# Changing a minibinder against a PA2169 family protein

The target is a PA2169 family four-helix-bundle protein from a Flavobacteriales bacterium.

Target sequence: MMNREQQIEQLQVLLDRSYDSYQGYSKAAENVEEKALKLFLFNVSLERKDNSMALSQIITDLGGTPDDSGTLKGAAHRTWFDLKSMMMTNTEEVIIEECLRGEEKLVEDYMSVLKEADFPKNIENMLARQLGTVQSRVKKLETLAELETA

Starting binder: MEFARRIIEELMDAIEIIQEIIDDLERELEQADNEEAVDGLQEEIRILRDIQDDLAFIYLLSRIRERRRRKRQ

All structures and binding changes described here are computed predictions, not experimental observations.

## 1. F57K

Binder F57 rests against target K140 and L144. What happens when it becomes lysine?

Result: The change is predicted to be severely damaging, and no reliable bound arrangement emerges. The likely cause is that a positive charge replaces an aromatic ring beside a leucine and another lysine. The starting design remains the baseline, the best design so far.

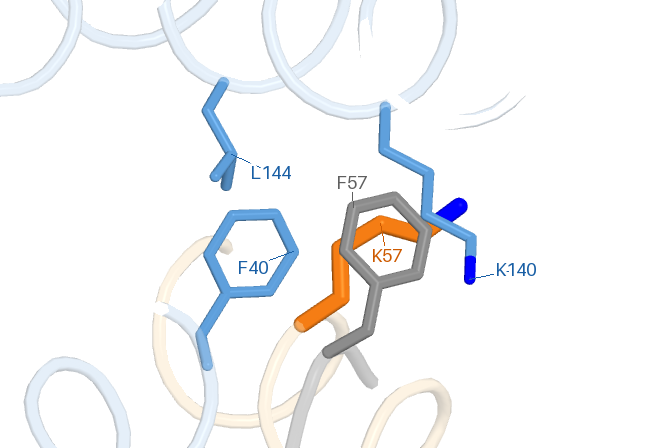
F57K is shown with the old side chain in gray, the new one in orange, and target F40, K140 and L144 in blue. Only one of the repeated predictions is pictured each time, with dashes for its possible hydrogen bonds; the description keeps to bonds found in a majority of the models.

## 2. R72A

R72, at the end of the binder's second helix, has no stable contact with the target. Does trimming it to alanine matter?

Result: The change is predicted to be harmless. Alanine makes no lasting contact either, which suggests that the position lies outside the interface. The baseline stays.

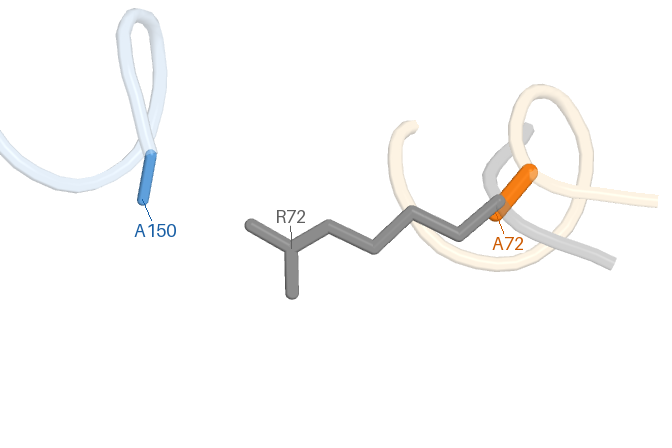
R72A is shown with target A150.

## 3. Y59K+I64V+R68K

Binder Y59 lies against target A36, I64 against target L147 and E148, and R68 hydrogen-bonds to the target backbone at E148 and A150. How does changing all three fare?

Result: This mutant is predicted to bind worse and is dropped. The new residues keep those contacts, and K68 adds packing against target E148, but binder A56 loses touch with target A36. Smaller side chains may fit less snugly, though no single change can be blamed.

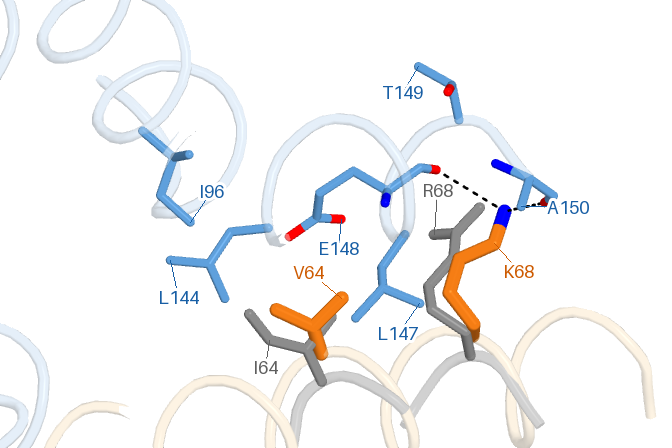
R68K and I64V are shown with target I96, L144, L147, E148, T149 and A150.

## 4. E16V

E16, on the binder's first helix, forms a salt bridge with target K35. What does valine do here?

Result: The predicted effect is neutral, so the baseline keeps E16. Valine loses the bridge and finds no other partner. The ion pair probably contributes little, as is common when water competes for the charges.

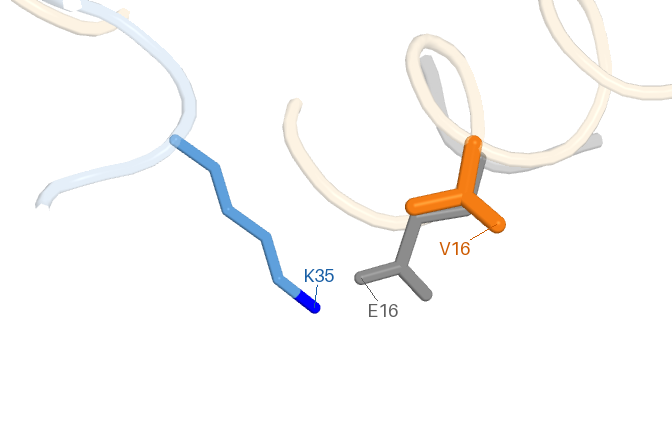
E16V is shown with target K35.

## 5. Y59D

The ring of binder Y59 leans on target A36. What follows if aspartate takes its place?

Result: The mutant is inferior by the score and is set aside. D59 still touches target A36 but brings a negative charge close to target E34. Binder R68 gains packing against target E148, while binder A56 loses target A36. Repulsion may contribute, but the A56 contact also disappears in the mutant containing Y59K, so losing the ring may matter in itself.

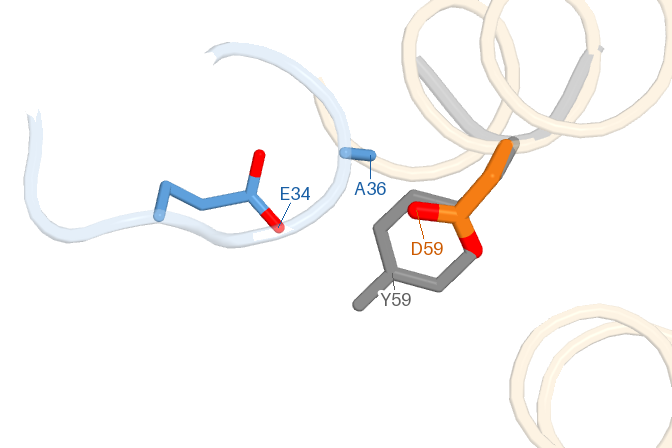
Y59D is shown with target E34 and A36.

## 6. D53K+Y59K+R72N

Binder D53 touches and hydrogen-bonds to target N43 and forms salt bridges with target R137 and K140. Binder Y59 meets target A36, while R72 has no regular partner. What do these changes do together?

Result: The predicted effect is strongly negative, and the baseline stands. The binder cannot be placed with confidence. Reversing the charge at position 53, next to two positive target residues, is a plausible cause, although Y59K may share the blame.

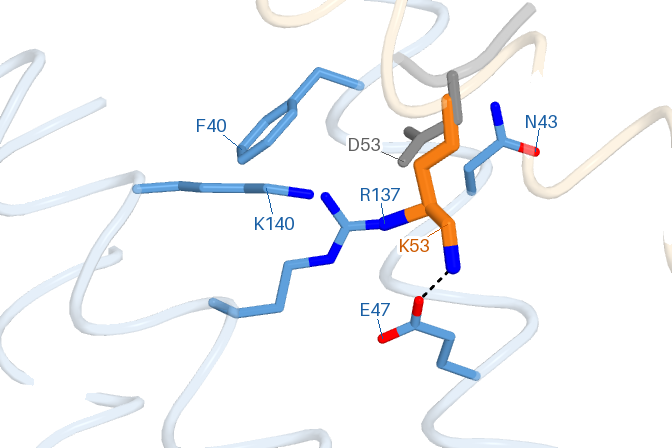
D53K is shown with target F40, N43, E47, R137 and K140.

## 7. E16W+L60R+R72F

Binder L60 nestles among target A36, L37, F40 and L144, E16 pairs with target K35, and R72 is free of lasting contacts. How does this combination compare with the baseline?

Result: It is predicted to bind far worse, yields no dependable complex, and is discarded. L60R is the main suspect because it pushes a charge into a hydrophobic patch, but this mutant does not isolate it.

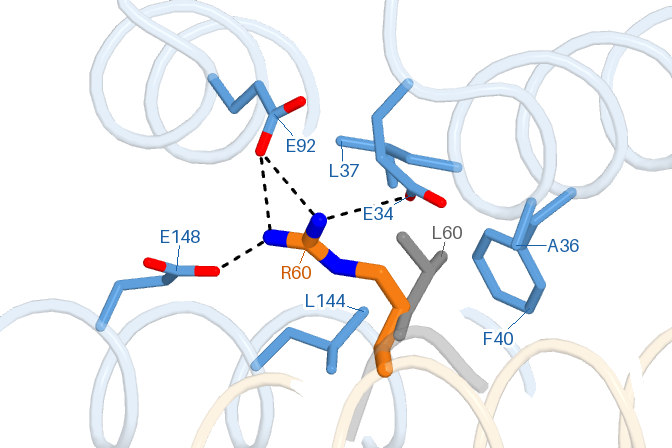
L60R is shown with target E34, A36, L37, F40, E92, L144 and E148.

## 8. R72F

Binder R72 does not consistently reach the target. What does phenylalanine do there on its own?

Result: R72F is predicted to be tolerated, without a gain, and is not kept. The ring finds no stable partner, so the damage in mutant 7 probably comes from the other changes.

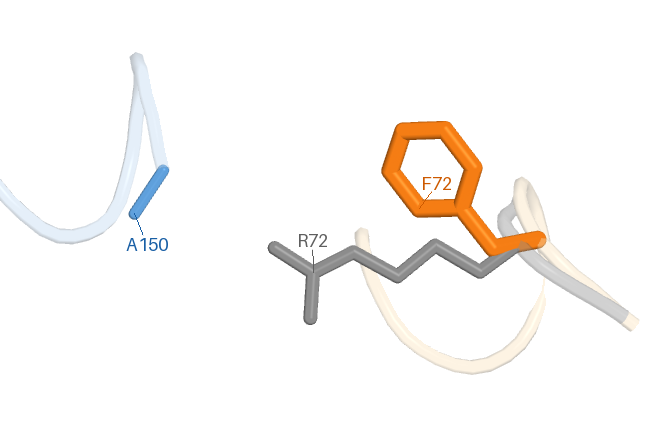
R72F is shown with target A150.

## 9. R72W

Does tryptophan, a larger ring, make a difference in place of the binder's unpartnered R72?

Result: By the score, the mutant is level with the baseline, which stays. W72 also makes no lasting contact. Small and large side chains behave alike here, presumably because none engages the target.

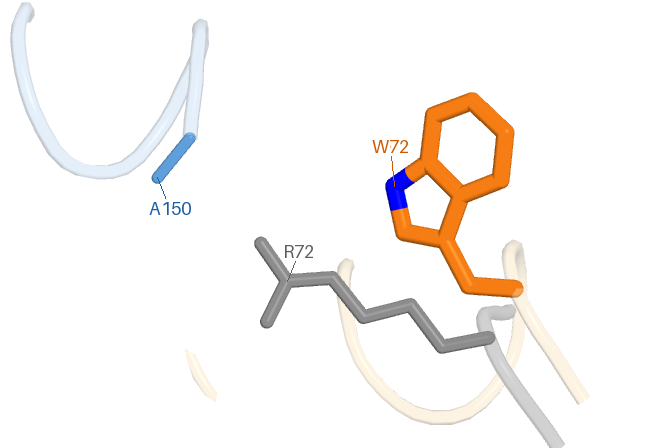
R72W is shown with target A150.

## 10. L60D

Binder L60 contacts target A36, L37, F40 and L144. What if it alone changes, to aspartate?

Result: L60D is predicted to be very harmful, leaving no trustworthy bound structure. A short, charged side chain is costly to pull out of water and probably cannot replace leucine's packing on this nonpolar surface. L60 stays.

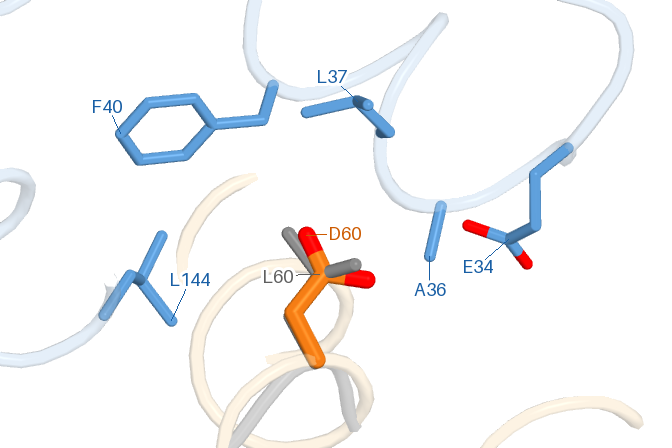
L60D is overlaid on the baseline's pose, with target E34, A36, L37, F40 and L144.

## 11. L61V

Binder L61 sits against target L144. How does the shorter, branched valine fare?

Result: The mutant is predicted to bind better and becomes the baseline. V61 contacts target L147 instead of L144. The contact remains hydrophobic, and the compact side chain may let the helices fit together more comfortably.

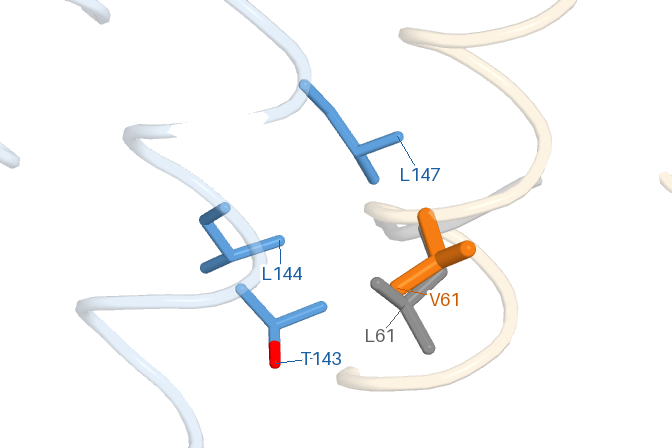
L61V is shown with target T143, L144 and L147.

## 12. I58R

I58, on the binder's second helix, has no persistent target contact. What does arginine do in its place?

Result: The predicted effect is positive, and I58R joins L61V in the baseline. R58 has no stable target partner either, and the salt bridge from binder D54 to target K140 is lost. The contacts do not explain the gain.

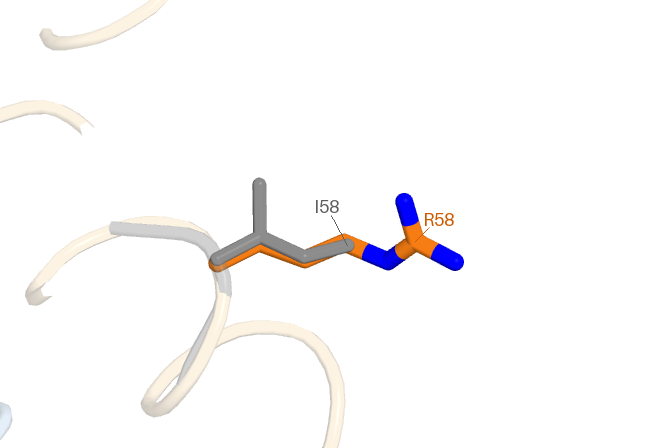
I58R is shown, with no target residue near enough to draw.

## 13. E16D+L60F+R67W

Binder E16 and R67 form salt bridges with target K35 and E148 respectively, and L60 sits among target A36, L37, F40 and L144. What comes of a shorter acid and two aromatic rings?

Result: The mutant is far inferior by the score and is not kept. D16 only grazes target K35, and W67 has no stable partner. F60 loses target F40 and reaches target E92 and I96. Binder A56 shifts from target A36 to L39, binder R68 loses packing against target A150, and binder D53 nears the like-charged target E47. The bulk of F60 may displace the helix, though the lost salt bridges could also count.

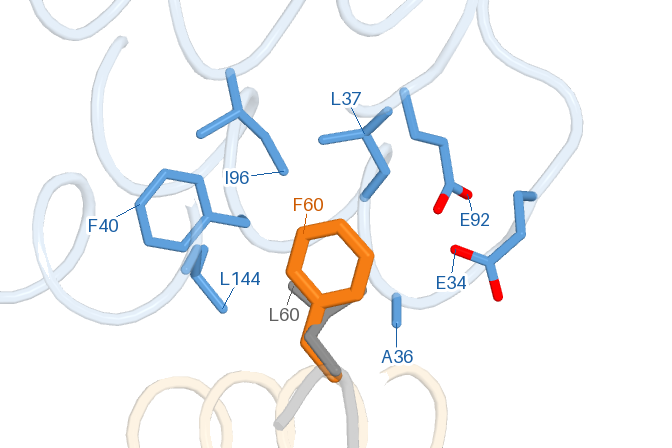
L60F is shown with target E34, A36, L37, F40, E92, I96 and L144.

## 14. R49S

In the current baseline, binder R49 only brushes target F42, N43 and L46. Does shortening it to serine matter?

Result: Predicted binding is about the same, and R49 stays. Serine makes no lasting contact, so those light touches seem to be worth little in this baseline.

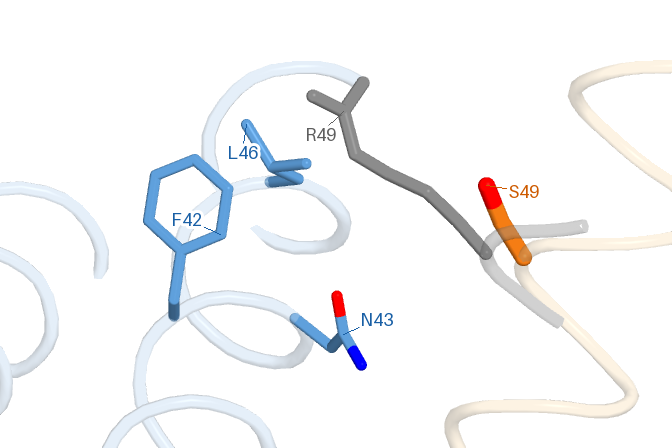
R49S is shown with target F42, N43 and L46.

## 15. E16D+D50A+D53A

Binder E16 pairs with target K35, and binder D50 has no regular partner. Binder D53 touches and hydrogen-bonds to target N43 and bridges to target R137 and K140. What happens when the first acid is shortened and the others become alanine?

Result: The combination is predicted to be advantageous, and all three changes enter the baseline. D16 keeps the bridge to target K35. A50 lightly touches target E47 and R137, as A53 does target F40, N43 and R137. Binder R49 now lies against target N43 and hydrogen-bonds to it, including through the backbone. Packing is lost between binder L60 and target F40, and between binder R65 and target L147.

Removing acids near target E47 may ease repulsion and let R49 settle in, outweighing the lost salt bridges. The individual contributions cannot be separated.

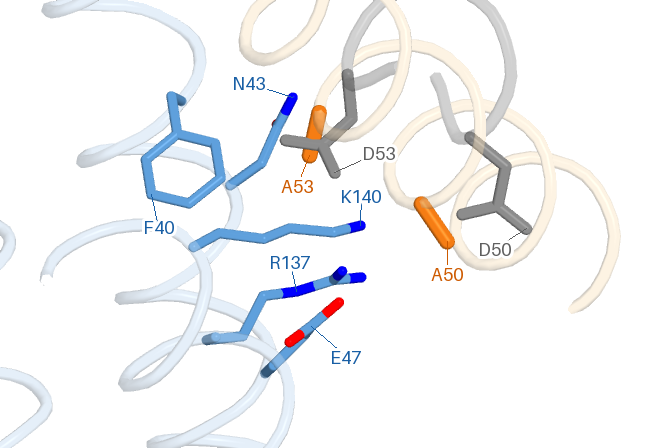
D53A and D50A are shown with target F40, N43, E47, R137 and K140.

## 16. R49Q+A50N+R65M

Binder R49 hydrogen-bonds to target N43 and rests against target N43 and L46. Binder A50 skims target E47 and R137, and R65 skims target L147. What is the effect of replacing all three?

Result: The changes are predicted to be tolerated but bring no gain, so the baseline holds. Q49 retains only the backbone hydrogen bond with target N43, and M65 still just reaches target L147. Target N43 gains a hydrogen bond from binder N50 and packing from binder A53 but loses its bond to binder Q52, while binder A56 loses target F40. These gains and losses may roughly cancel.

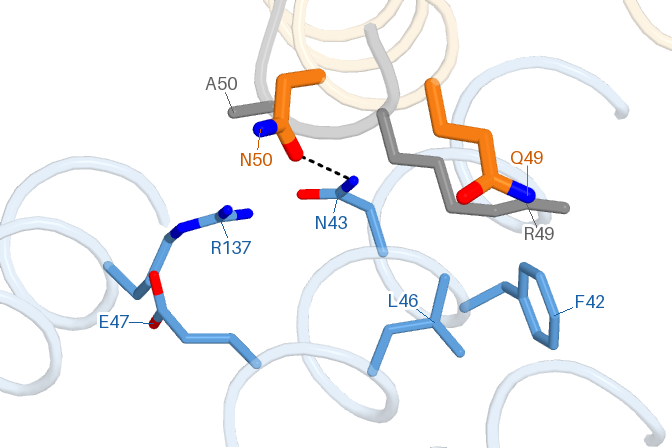
R49Q and A50N are shown with target F42, N43, L46, E47 and R137.

## Which design is best overall?

Mutant 15, carrying E16D+D50A+D53A+I58R+L61V, is the best and is predicted to bind far better than the start, with a confidently modelled interface.

Final binder: MEFARRIIEELMDAIDIIQEIIDDLERELEQADNEEAVDGLQEEIRILRAIQADLAFRYLVSRIRERRRRKRQ

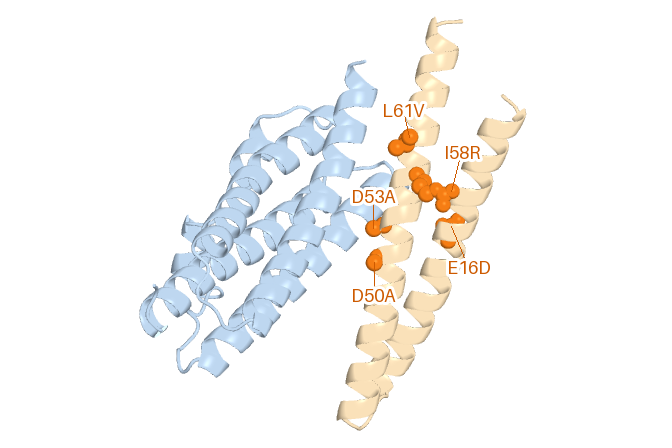
The whole final complex is shown with the target in pale blue, the binder in pale orange, and side chains that differ from the start as orange spheres.

## What does this target want from a binder?

The predictions favor a hydrophobic face on the binder's second helix. Aromatic F57 covers target F40, K140, T143 and L144, while L60 fits against target A36, L37 and L144. At binder position 61, valine against target L147 is preferred to leucine, and tyrosine is the favored residue tried at 59, over target A36.

Polar contacts border this face. Binder R49 and Q52 hydrogen-bond to target N43, and binder D16, R46, D54, R63 and R67 pair with target K35, D50, K140, E34 and E148 respectively. Not all are necessarily important: positions 16 and 49 each tolerate a replacement, and the others are not tested alone. Alanines at binder 50 and 53 are favored together with D16. Arginine at 58 helps for no visible reason, and position 72 is indifferent to the single changes tried.

The predictions argue against lysine at binder 57 and aspartate at 59 or 60. With less certainty, because the changes come in combinations, they also argue against arginine or a bulky ring at 60, and against lysine at 53 beside target R137 and K140.